The starting design is an antibody Fv, modelled against a CHY-type domain-containing protein, and it sits mostly on the target's loops. Every structure and outcome here comes from computation, and nothing has been measured.

The target sequence: MTAWENAGHQVALRGVRMDAHTRCAHYHSLIDVIALKHHCCGIYYPCHLCHGELAGHEAMPWPADKFDEPAVLCGVCSTQLSPAQYLEADSCPNCQALFNPGCKAHRHLYFEADSGS

The starting design: VH: QVQLVQSGAEVKKPGASVKVSCKASGYTFTDYLIHWVRQAPGQGLEWMGYIFPYIDLTNYHQNFKDRVTMTRDTSISTAYMELSRLRSDDTAVYYCARSLNKSVAYGPLAPWGQGTTVTVSS VL: DIVMSQSPSSLSASVGDRVTITCKSSQSLTAKYDGKNKLAWYQQKPGKSPKLLIYWASTRASGVPDRFSGSGSGTDFTLTISSLQPEDFATYYCQQYLSPTTFGQGTKLEIK

Computed backbone of the complex, before any changes:
């Protein structure tokens, strides 16, 4: 387990065999570089499997009415993004690190569906 | 030495397609993005899009997304750009260029290929 | 798209002159969390591909002569050639890479 600082701030972050760029045992490709804040506990995890192994409670998708709040972490530069920003971005708006688009294919695990999806 | 070598000049008629190749050497092809940039005669540089060969991921500028296809063959370290439904204003030199840094979508571009002249005329 | 505007469009200068080329962006290129300016400069000689000169607004790429320097931040950037050489005849482009890449329209430098 690793705690992170983001531009002089610490974030609560946990993962299974997590590296410095928030890759984990389940997703360790070159572009698996994000972590997601879980609404149930307020802690960032690289993936839903990390939450399932470490958290000890059921995951709650991030509420659709909070899509303007920070809930996605760039593991490369520690910038936090809102789900609204993340879902429309191919890369980090700060460091331009490429995000794995496959993570958005699993959005239902992390974010509530909205009426327009 | 990191190097990008492009295919030779093409002359096409309006409505045809062109496919330009870009062969990479001297580095791990799948680790860096390849961008495509064109330059019409006497004009500036126009970004067309990129491909990330690692997972065949593409992103196209809105002006080209309906007509451009970027692909790669990792077995020969080669990227391709195909532009369809050619018009006379597609006459340009087409460049491939590598991202300076690994797996960075937008950044400085180095090196550049030598360019491929595509002429579209009736 | 972030619009990049260069000035002047062209200039003529003599060997040994100090020349400056400016580039303005439609929005700040300073990244919020690392403070770096996502701005590069390229040189393109007639019939050749562009060559990277400067990135992060002021960092010289490998092999680029010391007479080339970059400065500026936010929306206003400058490329300076401190003592112009005959081989510096070229067109110069700025590039932003904070978002999907856009280029300035170019500045043509002619040597007298």
């Amino acid at each position: 387990m690793t705690a992170w600082e983001n531009a002089g701030h610490q974030v609560a972050l946990r993962g299974v065999r997590m590296d410095a760029h928030t890759r984990c045992a389940h997703y360790h490709s070159l572009i698996d570089v994000i972590a997601l804040k879980h609404h149930c506990c307020g802690i960032y995890y690289p993936c839903h499997l990390c939450h399932g192994e470490l958290a000890g409670h059921e995951a709650m998708p991030w509420p659709a009415d909070k899509f303007d709040e920070p809930a996605v972490l760039c593991g490369v530069c520690s910038t936090q993004l809102s789900p609204a920003q993340y879902l429309e971005a191919d890369s980090c708006p700060n460091c331009q690190a490429l995000f794995n688009p496959g993570c958005k294919a699993h959005r239902h695990l992390y974010f509530e569906a909205d009426s327009g999806s | 030495q990191v190097q990008l070598v492009q295919s030779g000049a093409e002359v096409k008629k309006p409505g045809a397609s062109v496919k330009v190749s870009c062969k990479a050497s001297g580095y791990t092809f799948t680790d860096y993005l390849i961008h495509w940039v064109r330059q019409a005669p006497g004009q500036g540089l126009e970004w067309m899009g990129y491909i990330f060969p690692y997972i065949d991921l593409t992103n196209y500028h809105q002006n080209f997304k309906d007509r451009v296809t970027m692909t790669r063959d990792t077995s020969i370290s080669t990227a391709y750009m195909e532009l369809s439904r050619l018009r006379s204003d597609d006459t340009a030199v087409y460049y491939c260029a590598r991202s300076l840094n690994k797996s960075v979508a937008y950044g400085p571009l180095a090196p550049w290929g030598q360019g491929t002249t595509v002429t579209v005329s009736s | 798209d972030i619009v990049m505007s260069q000035s002047p469009s062209s200039l003529s200068a003599s060997v040994g002159d100090r020349v400056t080329i400016t580039c303005k962006s439609s929005q700040s290129l300073t990244a919020k969390y690392d403070g770096k300016n996502k701005l590069a400069w390229y040189q393109q000689k007639p019939g050749k591909s562009p060559k990277l000169l400067i990135y992060w607004a002021s960092t010289r790429a490998s092999g680029v002569p010391d007479r080339f320097s970059g400065s500026g931040s936010g929306t206003d950037f400058t490329l300076t050639i401190s003592s112009l050489q005959p081989e510096d005849f070229a067109t110069y482009y700025c590039q932003q890479y904070l978002s999907p890449t856009t280029f300035g329209q170019g500045t043509k430098l002619e040597i007298k």

Residues are numbered sequentially along each chain. In CDR-H3, heavy-chain S103 and A105 pair backbone to backbone with target L98 and Q96. In CDR-H2, heavy-chain F52, I55 and L57 cover a nonpolar patch of target I31, L98 and P101. Heavy-chain Y50, N59 and Y106 hydrogen-bond to target D90, while light-chain Y33 and K38, in CDR-L1, hold target N94. This design is the current lead until another outranks it.

True or false: heavy-chain L57K with light-chain A31N strengthens binding. False; predicted binding gets weaker. Heavy-chain L57 rests on target L98 and P101, and light-chain A31 only grazes target N94. The mutant cannot be placed reliably on the target, so its contacts are unknown and neither mutation can be singled out.

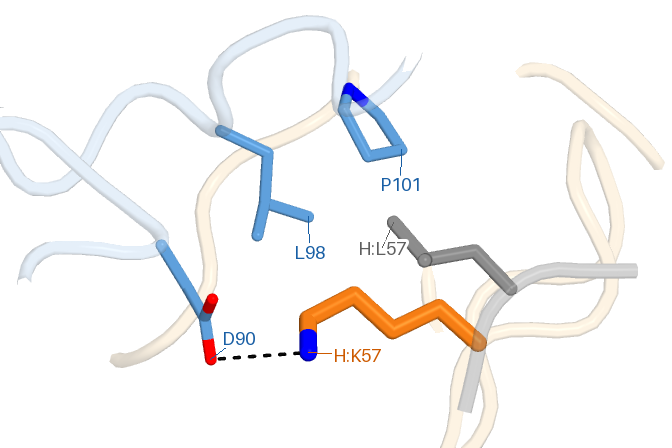
Heavy-chain L57K beside target D90, L98 and P101, with the old side chain in gray, the new one in orange and target residues in blue. Throughout, dashed lines are the polar contacts of just the one model drawn; the description keeps to bonds found in a majority of the models.

Suppose heavy-chain I55Y is introduced. Is binding predicted to drop? No, it is predicted to rise sharply. The isoleucine lies against target I31 and P101. The tyrosine keeps I31 and both touches and hydrogen-bonds to target S29, so a ring with a polar tip seems to suit this edge of the patch. Heavy-chain Y54 lets go of target S29 and L30, and light-chain A31 settles against target N94. This design becomes the current lead.

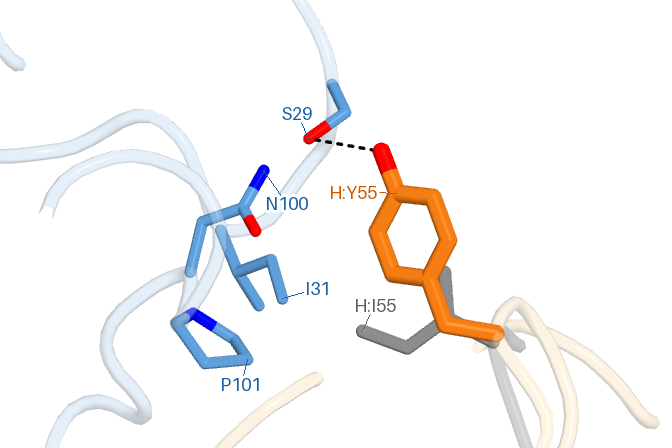
Heavy-chain I55Y with target S29, I31 and P101.

True or false: with light-chain L98Y/S99D, the antibody no longer binds as well as the current lead. True; it is predicted to bind far less well. In CDR-L3, light-chain L98 makes a backbone hydrogen bond to target Q96, while its neighbour S99 has no consistent contact. The added bulk or charge may disturb this loop, but there is no trustworthy model of the mutant complex to show it.

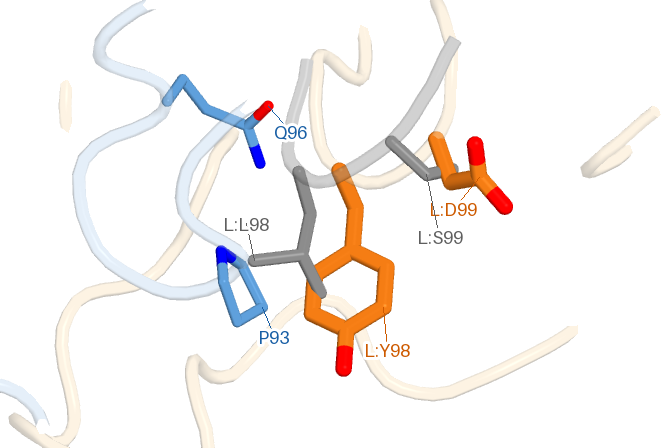
Light-chain L98Y/S99D near target P93 and Q96.

Gain, loss or no change from heavy-chain A105V/Y106R? A large predicted loss. In the current lead, A105 pairs with the backbone of target Q96 and touches target L98, while Y106 lies against target D90 and Q96 and hydrogen-bonds to D90. The mutant's position is uncertain. Valine could crowd the backbone pairing, or arginine could be a poor substitute for the ring.

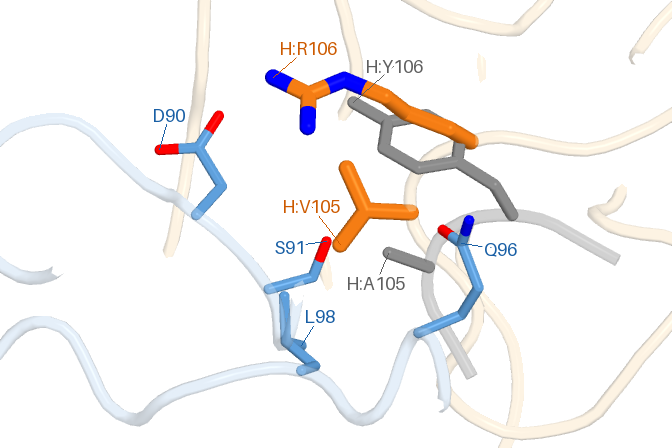
Heavy-chain A105V/Y106R with target D90, Q96 and L98.

How is heavy-chain L57K alone expected to compare with the current lead? Binding is likely to be much impaired. The leucine's contacts with target L98 and P101 give way to a complex with no dependable arrangement. Losing nonpolar cover may be costly in this particular design, though no new contacts are available to confirm that.

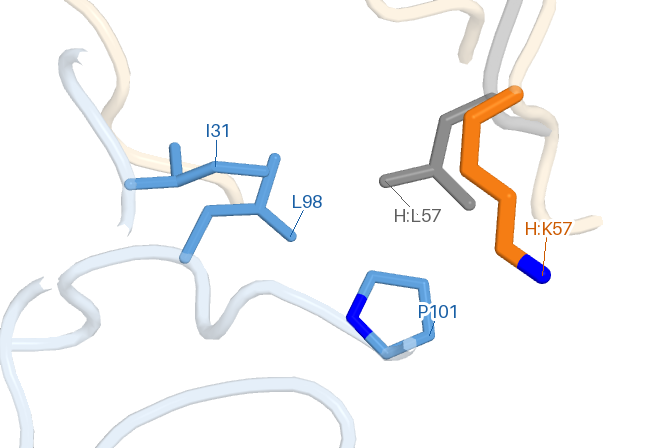
Heavy-chain L57K, laid onto the earlier design's pose, with target I31, L98 and P101.

Does heavy-chain A105Y with light-chain A31R weaken the interaction? Yes, the modelled interaction is far weaker. Both alanines sit directly against the target, the heavy-chain one on L98 and the light-chain one on N94. Large replacements may simply not fit, but the mutant finds no convincing placement, and either could be responsible.

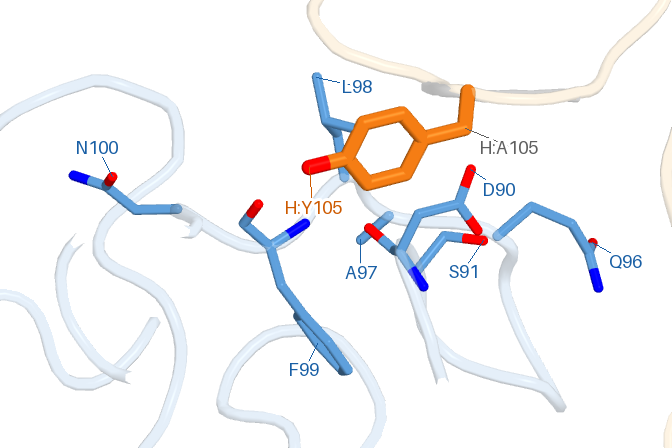
Heavy-chain A105Y, overlaid on the earlier design's pose, with target Q96, A97 and L98.

True or false: heavy-chain S103I with light-chain A31S strengthens binding. True, predicted binding improves. Heavy-chain I103 keeps the serine's backbone bond to target L98 and adds nonpolar contact with target I31 and A97. Light-chain S31 turns a simple touch on target N94 into a hydrogen bond. Either could explain the gain.

Elsewhere, heavy-chain F52 and Y54 pick up target L30, and light-chain Y33 reaches target L81. The hydrogen bonds from heavy-chain Y50, N59 and Y106 to target D90 disappear, which suggests they are dispensable. Both mutations are carried forward.

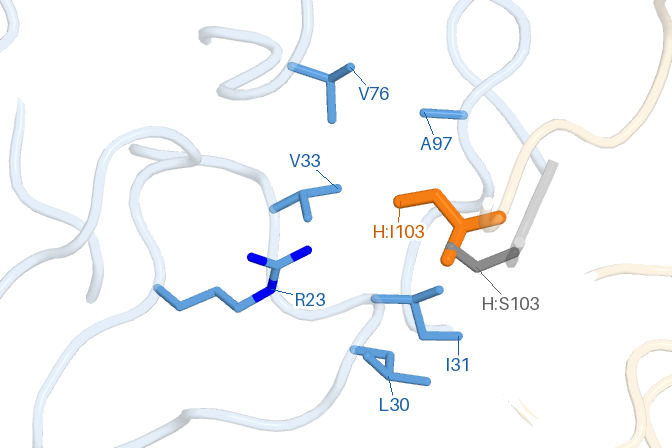
Heavy-chain S103I among target L30, I31, V33 and A97.

Assume heavy-chain Y106T is introduced. Is binding predicted to drop? Yes, it is. The tyrosine lies against target Q96, which the shorter threonine scarcely reaches, and light-chain L98 loses its backbone hydrogen bond to that same glutamine. The ring probably helps hold Q96 in place.

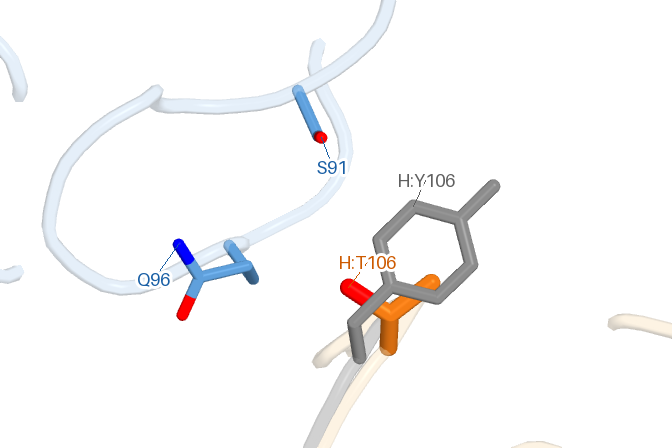
Heavy-chain Y106T beside target S91 and Q96.

True or false: with heavy-chain L57K, the current lead no longer binds as well. False; it is predicted to bind about as well. The lysine keeps the leucine's contact with target L98, gives up P101 and forms a salt bridge with target D90. Heavy-chain Y55 shifts from target S29 to P101, and heavy-chain I103 from target I31 to V33. These trades appear to cancel, so the cost of this mutation depends on its background. The current lead stays.

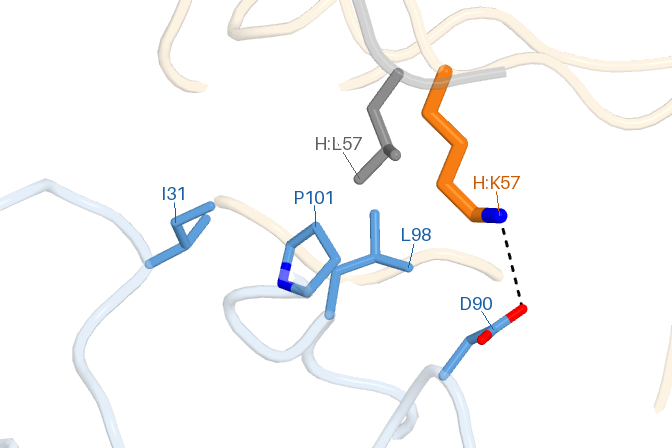
Heavy-chain L57K with target I31, D90, L98 and P101.

Gain, loss or no change from heavy-chain I103S/A105H? A steep computed loss. Serine removes the side chain that meets target I31 and A97, and histidine puts a ring where alanine fits against target L98. No reliable bound arrangement emerges. Earlier designs sit on the target with serine at heavy-chain 103, so suspicion falls on the histidine, though it is not tested alone.

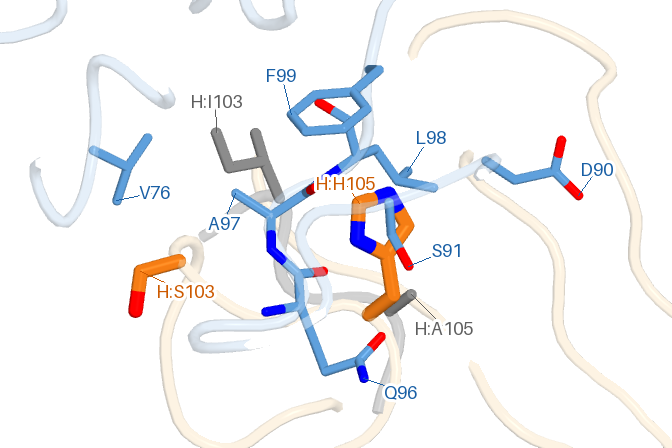
Heavy-chain I103S/A105H, laid onto the earlier design's pose, with target Q96, A97 and L98.

What is the expected outcome of heavy-chain D31I with light-chain K38Q? Binding is likely to be far poorer than the current lead's. In CDR-H1, the isoleucine rests on target L30, which the aspartate only brushes. Light-chain Q38 swaps the lysine's bond to the target N94 backbone for bonds to target Q96 and the P93 backbone.

The earlier hydrogen bonds to target D90 return, but heavy-chain A105 loses target L98 and light-chain D34 loses target N94. A looser hold on N94 is one plausible cause, although the two mutations cannot be separated.

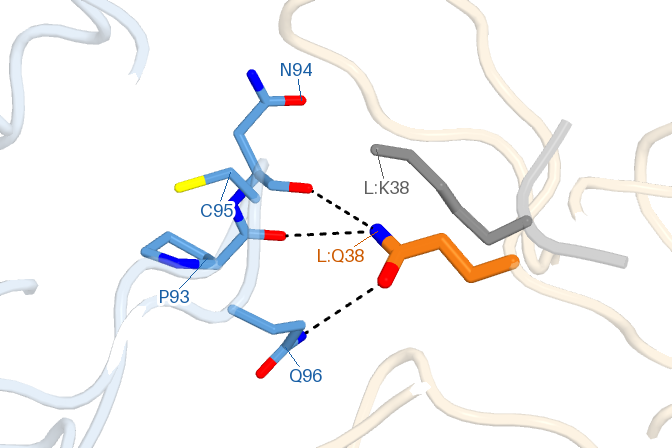
Light-chain K38Q with target P93, N94 and Q96.

Does heavy-chain Y106F weaken the interaction? No, the predicted interaction is essentially unaffected. Phenylalanine lies on target Q96 just as tyrosine does. Together with the threonine result, this suggests that the ring matters here and the hydroxyl adds little. The current lead keeps its tyrosine.

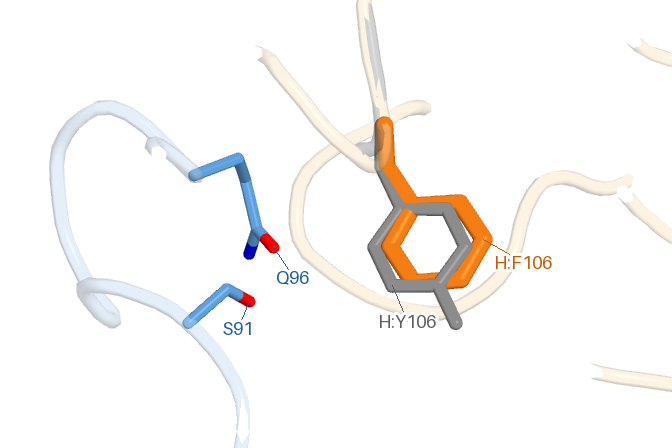
Heavy-chain Y106F beside target S91 and Q96.

True or false: heavy-chain L33V/L57K strengthens binding. True, modelled binding improves. In CDR-H1, L33 rests on target L98, which the smaller valine hardly meets. K57 leaves the leucine's partners, target L98 and P101, for a salt bridge with target D90. Heavy-chain Y55 again moves from target S29 to P101, while heavy-chain Y54 gains target I31 and heavy-chain I103 gains target V33.

L57K alone is neutral in this background, so L33V appears to tip the balance, perhaps by giving its neighbours room to settle. Whether it would help without the lysine is unknown. Both join the current lead.

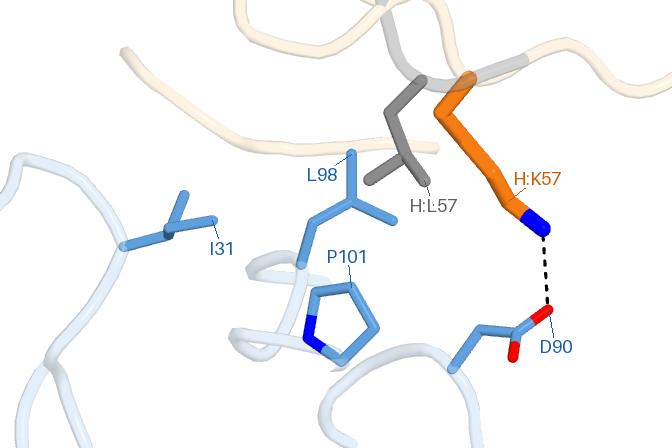
Heavy-chain L57K near target D90, L98 and P101.

Suppose heavy-chain I103F/A105N is introduced. Is binding predicted to drop? Yes, and by a lot. Both backbone bonds survive, and the asparagine even adds a hydrogen bond to target S91. However, where isoleucine meets target L30, V33 and A97, phenylalanine meets L30 and I31, and heavy-chain D31 slips off target L30. A poorer fit at either position is possible, and the contacts do not fully explain so large a fall.

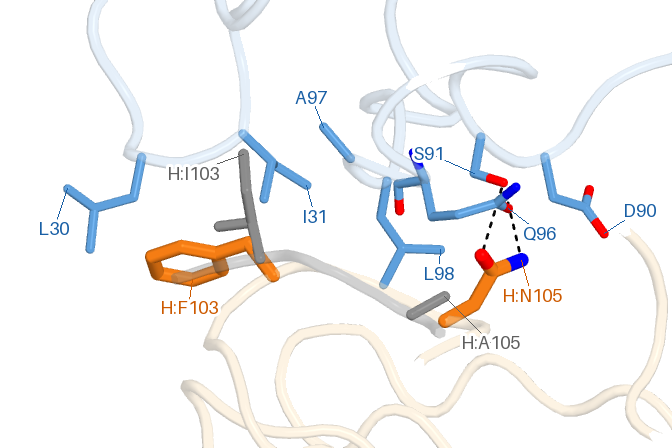
Heavy-chain I103F/A105N with target L30, I31, S91, Q96 and L98.

True or false: with light-chain S31N, the antibody no longer binds as well as the current lead. True; predicted binding is much weaker. The serine hydrogen-bonds to target N94, whereas the longer asparagine bonds to the backbone of target P93. Light-chain D34 and K38 each lose a hydrogen bond to N94 as well, so this one change seems to unsettle a whole polar network.

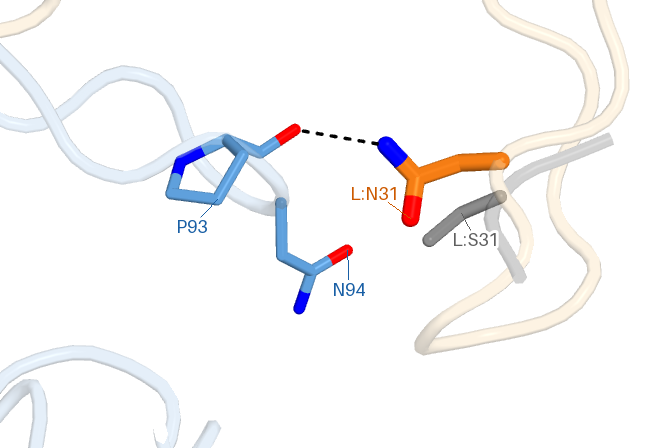
Light-chain S31N beside target P93 and N94.

Gain, loss or no change from light-chain Y33N? A predicted loss. The tyrosine spreads across target T79, L81, P93 and N94 and hydrogen-bonds to target Q85. Asparagine keeps only T79 and N94, probably because it lacks the ring's reach and surface. Light-chain K38 also loses a hydrogen bond to target N94.

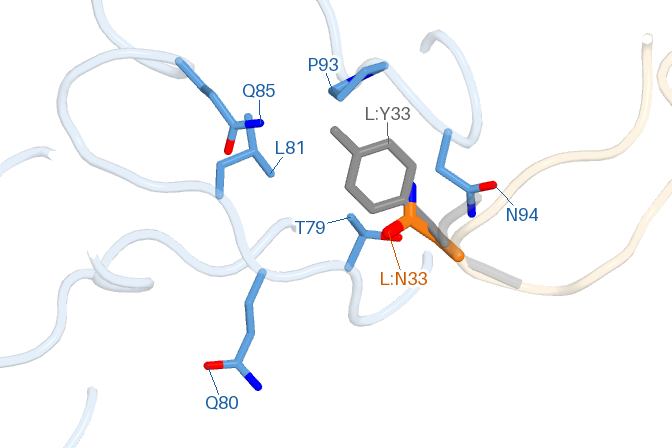
Light-chain Y33N with target T79, L81, Q85, P93 and N94.

The best design overall carries heavy-chain L33V/I55Y/L57K/S103I and light-chain A31S. It ranks far above the start in predicted binding, and its interface is modelled with moderate confidence.

Its sequence: VH: QVQLVQSGAEVKKPGASVKVSCKASGYTFTDYVIHWVRQAPGQGLEWMGYIFPYYDKTNYHQNFKDRVTMTRDTSISTAYMELSRLRSDDTAVYYCARSLNKIVAYGPLAPWGQGTTVTVSS VL: DIVMSQSPSSLSASVGDRVTITCKSSQSLTSKYDGKNKLAWYQQKPGKSPKLLIYWASTRASGVPDRFSGSGSGTDFTLTISSLQPEDFATYYCQQYLSPTTFGQGTKLEIK

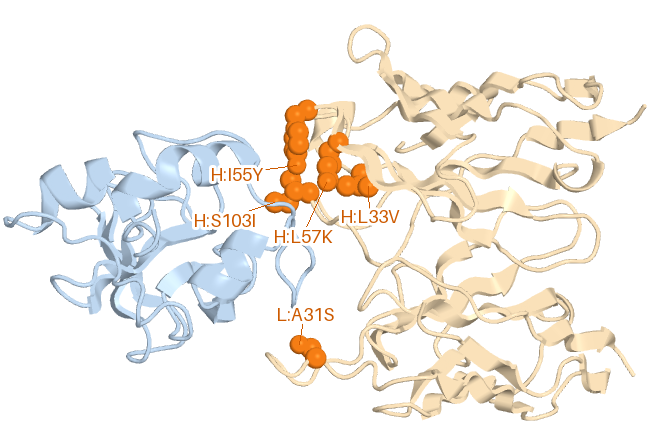
The whole final complex, with the target in pale blue, the antibody in pale orange and the side chains that differ from the start as orange spheres.

The predictions favor a binder that pairs its CDR-H3 backbone with target Q96 and L98. On the heavy chain, that goes with a branched nonpolar isoleucine at 103, a small alanine at 105 and an aromatic ring at 106. Tyrosine suits heavy-chain 55, beside target I31. Lysine at heavy-chain 57 can pair with target D90, but it depends on its surroundings and accompanies a gain only alongside valine at heavy-chain 33. On the light chain, the models favor S31, D34 and K38 bonding to target N94, with the broad ring of Y33 reaching the nearby strand.

The changes to avoid are removing the ring at heavy-chain 106 or light-chain 33, and lengthening light-chain S31 to asparagine. Designs that enlarge heavy-chain A105, replace light-chain K38 or alter light-chain L98 and S99 also rank far lower, though each involves paired mutations. Across these models, close fit and an intact network around target N94 appear to matter more than extra hydrogen bonds elsewhere.